Antibody Fv design against an ASCH domain-containing protein

The target, from a Candidatus Bathyarchaeota archaeon: MSYMPAISFSGVTSIGPFWKQILEGRKTQTCRRPRKRPIKEGDRLVLYWKQRIPRNRKPIHLIGVAVCTRVERKKYRDFAFDDQFARRDGFRDSEELRKWFGPVEVHGDEIYEVIHFKLLSKDGGREEQK

The starting Fv, numbered sequentially along its heavy (H:) and light (L:) chains: VH: QVQLQQSDAELVKPGASVKISCKASGYDFTYSLIHWVKQKPEQGLEWIGYILPAKGITKYNEKFKGKATLTADKSSSTAYMQLNSLTSEDSAVYFCKMIGKGYWGQGTTLTVSS VL: DIVMTQSQKFMSTSLGNRVSVTCKASQNVREYLAWFQQKPGQSPKTLIYSASNRHSGVPDRFTGSGSGTDFTLTINNVQSEDLAEYFCQQYLESPLTFGGGTKLEIK

The predicted pose of the binder on its target:
Amino acid sequence: MSYMPAISFSGVTSIGPFWKQILEGRKTQTCRRPRKRPIKEGDRLVLYWKQRIPRNRKPIHLIGVAVCTRVERKKYRDFAFDDQFARRDGFRDSEELRKWFGPVEVHGDEIYEVIHFKLLSKDGGREEQK
Amino acid sequence: QVQLQQSDAELVKPGASVKISCKASGYDFTYSLIHWVKQKPEQGLEWIGYILPAKGITKYNEKFKGKATLTADKSSSTAYMQLNSLTSEDSAVYFCKMIGKGYWGQGTTLTVSS
Amino acid sequence: DIVMTQSQKFMSTSLGNRVSVTCKASQNVREYLAWFQQKPGQSPKTLIYSASNRHSGVPDRFTGSGSGTDFTLTINNVQSEDLAEYFCQQYLESPLTFGGGTKLEIK
């Protein structure tokens, strides 16, 4: 049974849009609020670039298919000042990350799932069997 | 209850250094950012910088680089700001503060008198 | 640097009135704006954080509103103890910056 979570990337940072960074191998993780159906190590992920997609429309831009290599559960305060973490997430440094996530004084206790991934195919790989 | 208690007023000569303290109680000092602010009479408020005591991480307003040095002592829950090479331009009230749900310290008046 | 502008330096009102203090940011600061009250001879006290959240012990006649670049502190039912200077501050990005202040006088 194929469960392939889809993850959208619409952000732009000082080093470029997330979708381009993913294709270049520069962005290798994403921080998301905990999901009802958690992503697990080994899951295949459909990564796409979504602009303002209406409810019934398919994603406009497929980035590719990735495999989840690790999932961590962290409080924002635990990664907010970590420059290497920030770079893996697609930011120049932790200062840019904090501008994105907001002040640690307000948000530091918020819990994130850090989804690590490795891109398997740049042209989206094969679709699920029909 | 969260409190920030600052050291007493200082009267110092030009060229000297001073170290102002800010003792925190009623909150988790180690993982809180402590900010420092300057207020001159009839002038606005200026942000000096912050320190994160857990890791000694600091950020400075460029205007205060070389002038101010921020440190912290986790065991005493006390943050410090050292001001060097004092001039009359450094005469002001200095505050420590926490953002969000945090509080302001009561202020420390520094007078640099020739 | 993000410039915070409080266009009115002085305001005068009567007891019981409603007043609004405005603050404009030169760039989008989202909700990361605080309001402070400084009474003569005293240190500042936080009234509002995150644009609209009242700080502990602040009377509910003080309300904050706005987001992005335009923010308002509203004081309903002004009382004599509200004689003070009011400042805004953004804390989205360094350097953190303050408005120039608005002095409230009560006739």

All structures and binding changes here are computer predictions, and none was measured at the bench.

Candidate 1. The replacements H:Y50Q+H:I57V+H:I99Y are predicted to weaken binding greatly. In the parent sequence, meaning the best design so far, H:Tyr50 and H:Ile57 of CDR-H2 rest against target Phe81, while H:Ile99 of CDR-H3 lies against target Glu105. The candidate has no reliable bound structure. Less nonpolar surface at Phe81 or crowding at Glu105 could be responsible.

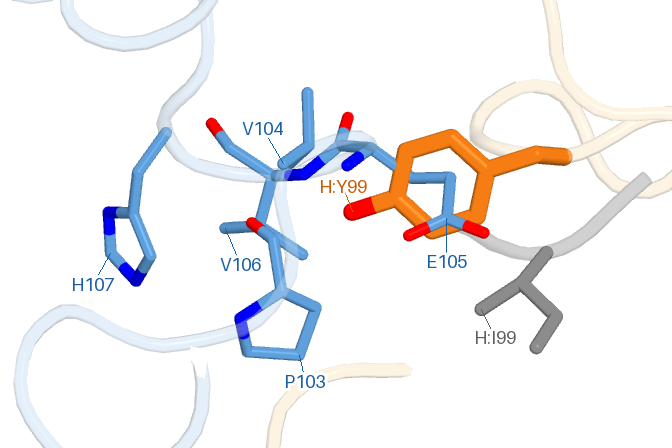
H:I99Y laid onto the parent's pose near target Pro103 to His107, with the old side chain gray, the new one orange and target residues blue. Throughout, dashed lines are the polar contacts of just the one model drawn; only those that persist from model to model count as bonds in the text.

Candidate 2. The short version for H:L33Q+H:I57L+L:Y91H is that binding is expected to be much worse. H:Leu33 of CDR-H1 normally meets target Phe81 and Glu105, H:Ile57 meets Phe81, and L:Tyr91 of CDR-L3 covers target Pro103. The new complex is too uncertain to read. Glutamine and histidine bring polarity to sites of nonpolar packing, a plausible cost, though no replacement can be singled out.

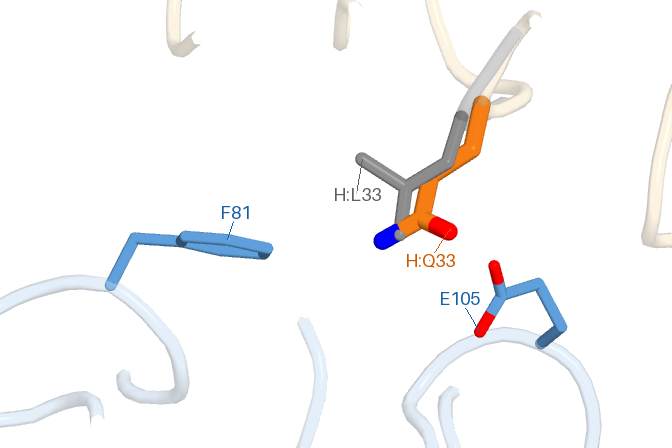
H:L33Q laid onto the parent's pose, with target Phe81 and Glu105.

Candidate 3. Predicted binding strength for H:I57Y+H:I99S+L:S50R seems far lower than for the parent sequence. Both isoleucines give up their aliphatic side chains, at target Phe81 and Glu105 respectively. L:Ser50 of CDR-L2, which only grazes target Val106, becomes long and charged. No dependable arrangement emerges, so a poor fit for arginine is just one possibility.

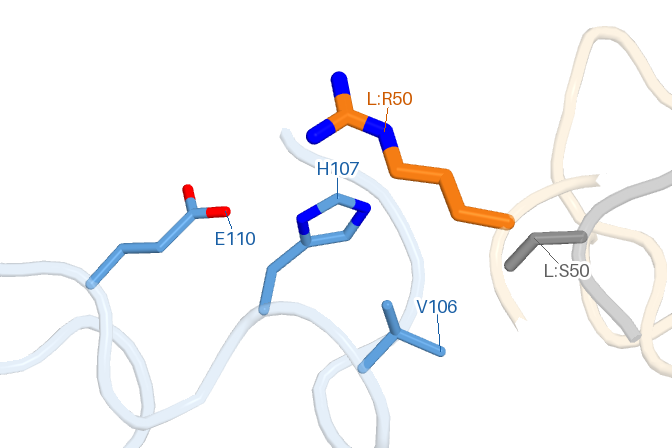
L:S50R with target Val106, His107 and Glu110.

Candidate 4. Modelled binding by H:Y50M+L:R30V+L:E93K trails the parent sequence by a wide margin. In the parent, L:Arg30 of CDR-L1 hydrogen-bonds to the backbone of target Lys99, and L:Glu93 of CDR-L3 forms a salt bridge with its side chain. Valine has no side-chain donor, lysine would repel Lys99, and methionine removes a ring from target Phe81. Any of these might explain why the complex fails to settle.

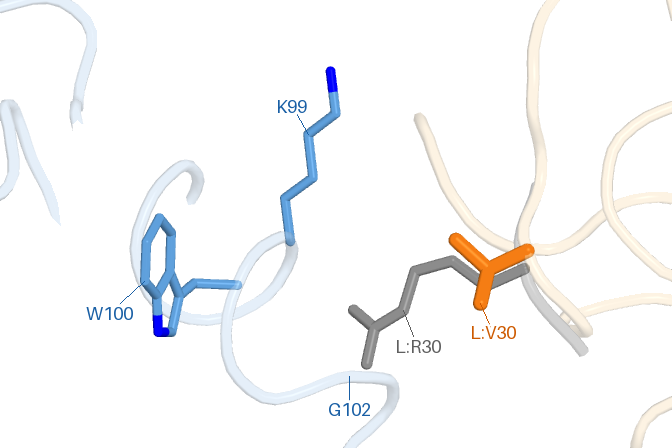
L:R30V laid onto the parent's pose, with target Lys99, Trp100 and Gly102.

Candidate 5. Compared with the parent sequence, H:G56D+H:I99V+L:E93D produces much looser computed binding. H:Gly56 of CDR-H2 has no lasting target contact, while the other replacements shorten the side chains facing target Glu105 and Lys99. The candidate's placement is uncertain, and the old contacts offer no clear reason for so large a loss.

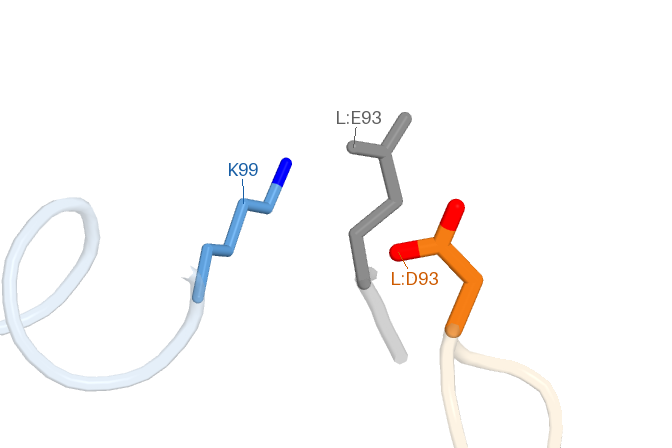
L:E93D with target Lys99.

Candidate 6. For H:L33M+H:Y50D+L:Y32N, predicted binding worsens sharply. The parent's L:Tyr32, in CDR-L1, lies across target Gly102, Pro103 and His107 and hydrogen-bonds to the histidine. Asparagine is probably too small to do both jobs. H:Leu33 and H:Tyr50 at target Phe81 change as well, and without a trustworthy complex the effects cannot be separated.

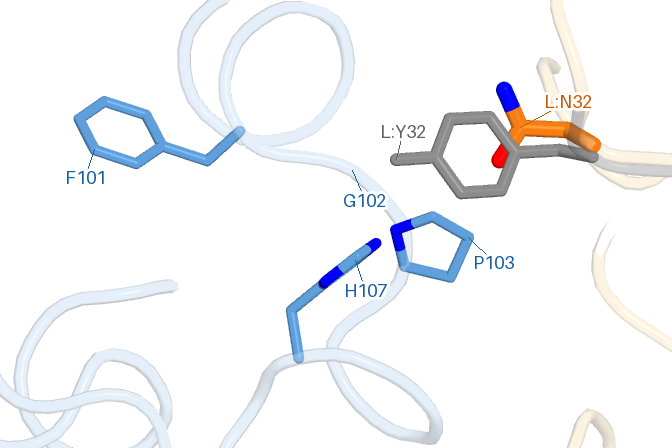
L:Y32N with target Phe101, Gly102, Pro103 and His107.

Candidate 7. In short, L:Y32F is predicted to bind much worse. Phenylalanine keeps the ring that covers target Gly102 and Pro103 and lacks only the hydroxyl, yet the model no longer docks the Fv with confidence. Because this replacement stands alone, it suggests that the hydroxyl matters greatly, presumably through the hydrogen bond to target His107.

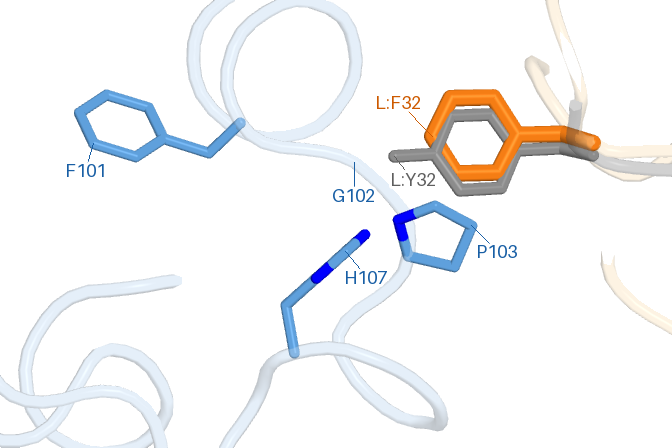
L:Y32F laid onto the parent's pose, with target Phe101, Gly102, Pro103 and His107.

Candidate 8. Computed binding strength for H:Y50M+H:I57D+L:Y32N falls far below that of the parent sequence. Aspartate puts a charge where H:Ile57 meets target Phe81, the neighboring H:Tyr50 ring goes, and L:Tyr32 is again removed from target Pro103 and His107. No convincing complex results. Given candidate 7, losing L:Tyr32 might be enough by itself.

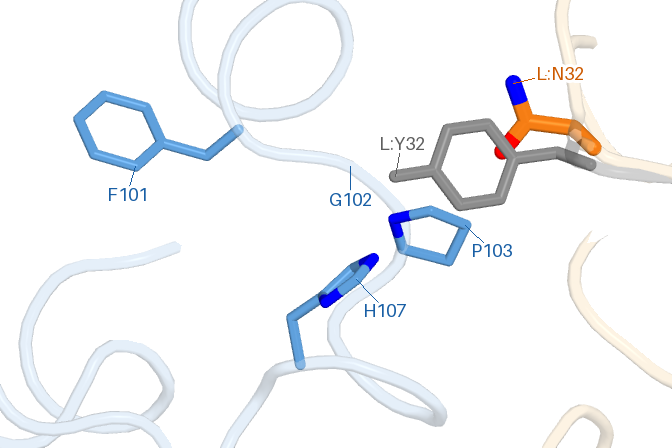
L:Y32N with target Phe101, Gly102, Pro103 and His107.

Candidate 9. Predicted binding by H:I99V+H:G100L+L:E93D trails that of the parent sequence. H:Val99 only brushes target Glu105, while H:Leu100 adds packing against Glu105 and Val106 where glycine had no lasting contact. H:Leu33 loses target Phe81. L:Asp93 keeps the salt bridge and packs against target Lys99, but sits near the like charge of target Glu95. That repulsion and the lost packing may outweigh the leucine's new contacts.

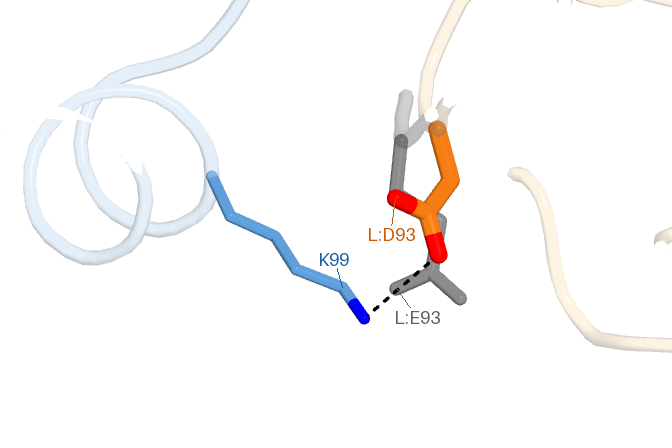
L:E93D with target Lys99.

Candidate 10. Set against the parent sequence, H:Y31L+H:I99N+L:Y91E produces far looser modelled binding. H:Tyr31 of CDR-H1 makes only glancing contact with target Arg77, whereas H:Ile99 and L:Tyr91 pack against target Glu105 and Pro103. The new interface cannot be resolved. A carboxylate seems a poor substitute for an aromatic ring against proline, but it is not tested alone.

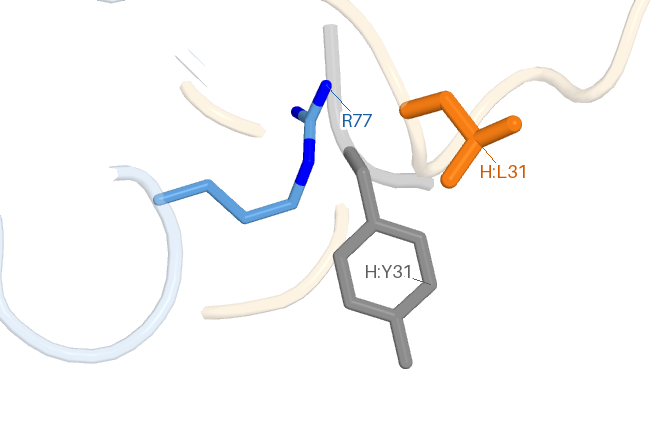
H:Y31L laid onto the parent's pose, with target Arg77.

Candidate 11. With L:R30M+L:Y32I+L:E93D, predicted binding worsens greatly. Methionine and isoleucine side chains cannot supply the hydrogen bonds that L:Arg30 and L:Tyr32 make to the target Lys99 backbone and His107. These losses may explain the lack of a reliable complex better than L:Asp93 does, since it still reaches Lys99 in candidate 9.

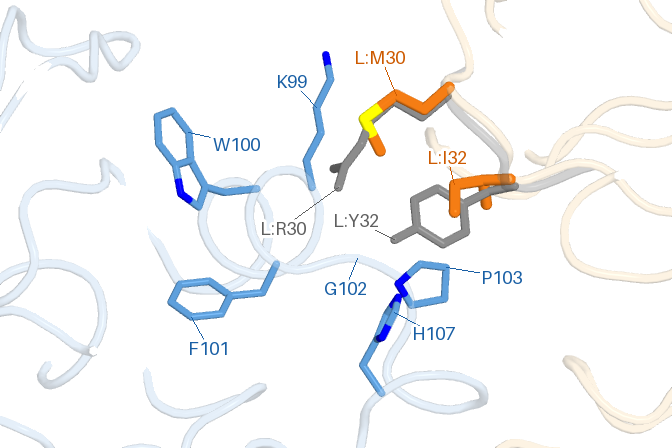
L:Y32I and L:R30M laid onto the parent's pose, with target Lys99 to Pro103 and His107.

Candidate 12. The short version for L:Y32D is much worse predicted binding, with no well-defined complex. Aspartate can accept hydrogen bonds, but lacks the tyrosine's reach toward target His107 and its flat surface over Gly102 and Pro103. Taken with the phenylalanine result, this suggests that the site needs ring and hydroxyl together.

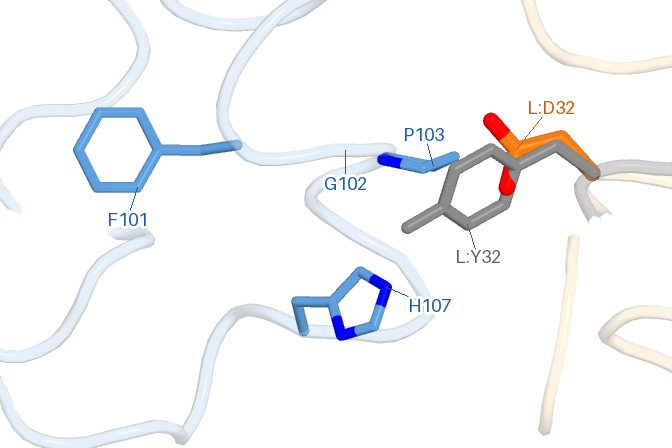
L:Y32D with target Phe101, Gly102, Pro103 and His107.

Candidate 13. Predicted binding strength for L:S50T seems higher than for the parent sequence. Threonine keeps the hydroxyl and adds a methyl group, yet it only grazes target Val106, just as serine does. The contacts therefore do not explain the gain. L:S50T is carried forward into the new parent sequence.

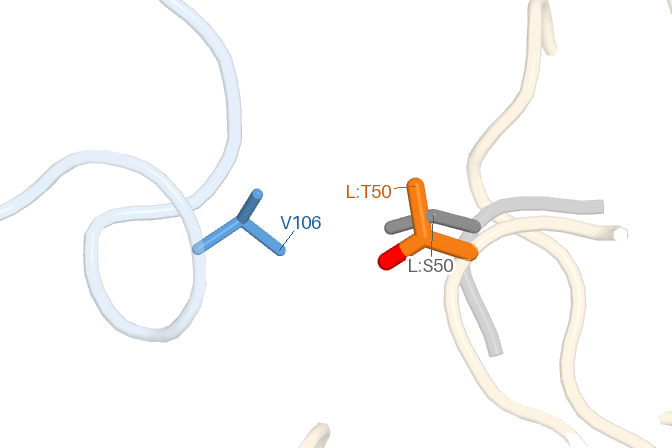
L:S50T with target Val106.

Candidate 14. Modelled binding by H:Y50Q+L:T50L+L:E93Y falls well short of the parent sequence. The replacements remove a ring from target Phe81, enlarge the side chain beside target Val106, and take away the acid that packs and pairs with target Lys99. The bound arrangement is uncertain, and each remains a suspect.

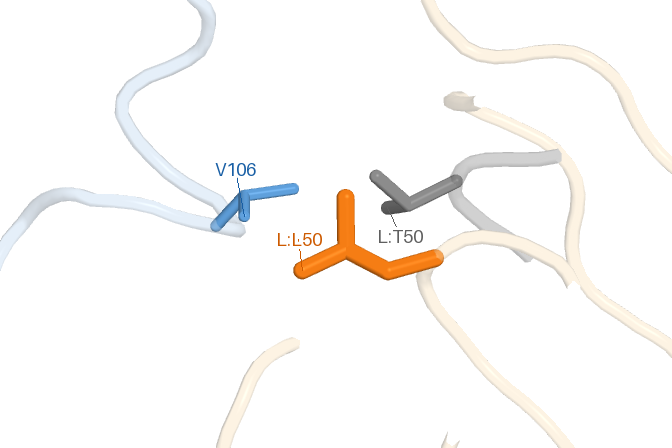
L:T50L with target Val106.

Candidate 15. Compared with the parent sequence, H:Y50N produces looser predicted binding. Tyrosine packs against target Phe81, whereas the shorter, polar asparagine holds no lasting contact with the target. This isolated replacement suggests that aromatic packing here is valuable, although the penalty is smaller than for replacing L:Tyr32.

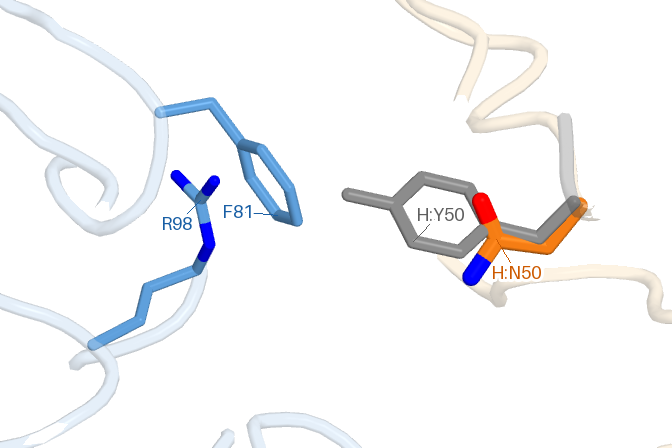
H:Y50N with target Phe81 and Arg98.

Candidate 16. For H:D28N+H:S32Y+L:S94T, predicted binding improves. None of the old residues holds a steady target contact, and neither does H:Asn28. In CDR-H1, however, H:Tyr32 now packs against target Arg77, as does H:Tyr31; aromatic rings suit arginine's flat, charged end. L:Thr94 of CDR-L3 hydrogen-bonds to target Glu95, and H:Tyr50 to target Arg98. L:Glu93 loses its packing against target Lys99. The broader interface plausibly explains the gain, and all three replacements join the parent sequence with shared credit.

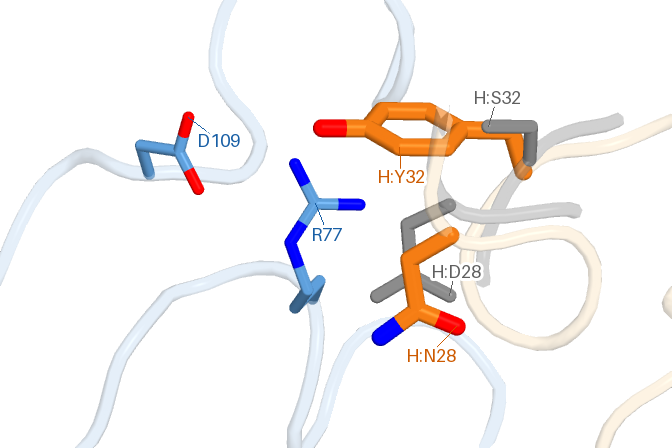
H:S32Y and H:D28N with target Arg77 and Asp109.

Candidate 17. In short, H:L33P+H:I99V+L:P95R is predicted to bind better than the parent sequence. H:Pro33 keeps the leucine's contact with target Phe81 but releases Val104 and Glu105, which H:Tyr32 now covers. H:Val99 still packs against Glu105, and L:Arg95 of CDR-L3, like the proline before it, has no lasting target contact. H:Tyr31 trades a backbone hydrogen bond to target Arg77 for one through its side chain. The hydrogen bonds from H:His35 to Glu105 and from L:Thr94 to target Glu95 disappear. Repacking of CDR-H1 may account for the gain. H:I99V also occurs in candidates 5 and 9, so its own worth is unclear. All three replacements are kept.

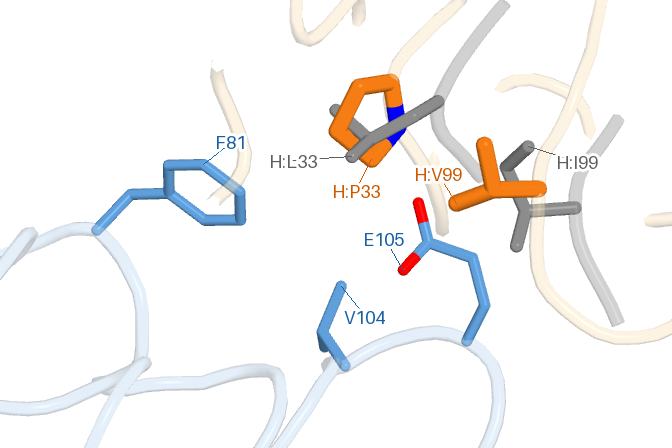
H:L33P and H:I99V with target Phe81, Val104 and Glu105.

Candidate 17 is the best design overall, with a confidently modelled interface and predicted binding far stronger than at the start. It carries H:D28N+H:S32Y+H:L33P+H:I99V+L:S50T+L:S94T+L:P95R.

Its sequence is: VH: QVQLQQSDAELVKPGASVKISCKASGYNFTYYPIHWVKQKPEQGLEWIGYILPAKGITKYNEKFKGKATLTADKSSSTAYMQLNSLTSEDSAVYFCKMVGKGYWGQGTTLTVSS VL: DIVMTQSQKFMSTSLGNRVSVTCKASQNVREYLAWFQQKPGQSPKTLIYTASNRHSGVPDRFTGSGSGTDFTLTINNVQSEDLAEYFCQQYLETRLTFGGGTKLEIK

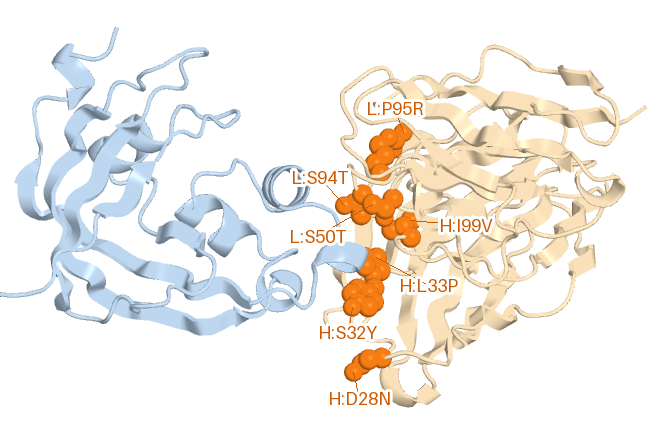
The whole final complex, with the target pale blue, the binder pale orange and the side chains that differ from the start as orange spheres.

For this target, the predictions most clearly favor tyrosine at L:32, with its ring over the target's Gly102 and Pro103 loop and a hydrogen bond to His107. L:Tyr91 adds cover for Pro103. Target Phe81, also in a loop, is best met by aromatic and nonpolar side chains, here H:Tyr50, H:Pro33 and H:Leu52. The favored design also sets H:Tyr31 against target Arg77, H:Tyr32 against target Val104 and Glu105, and the compact H:Val99 against Glu105. Threonine is preferred over serine at L:50, for reasons that remain unclear.

Along the target helix bearing Glu95 to Trp100, the predictions favor complementary charges and hydrogen bonds. H:Lys59 pairs with Glu95, L:Thr94 bonds to Arg98, and L:Arg30 bonds to the backbone of Lys99 and Trp100. Lys99 also takes a salt bridge from L:Glu93, a hydrogen bond from L:Gln27 and packing from L:Leu92.

Above all, the predictions argue against replacing L:Tyr32, even with phenylalanine, and against shrinking H:Tyr50 to a small polar residue. More tentatively, since these changes only come in combination, they disfavor removing L:Arg30, shortening or neutralizing L:Glu93, reversing its charge, and placing charged side chains against target Phe81 or Pro103.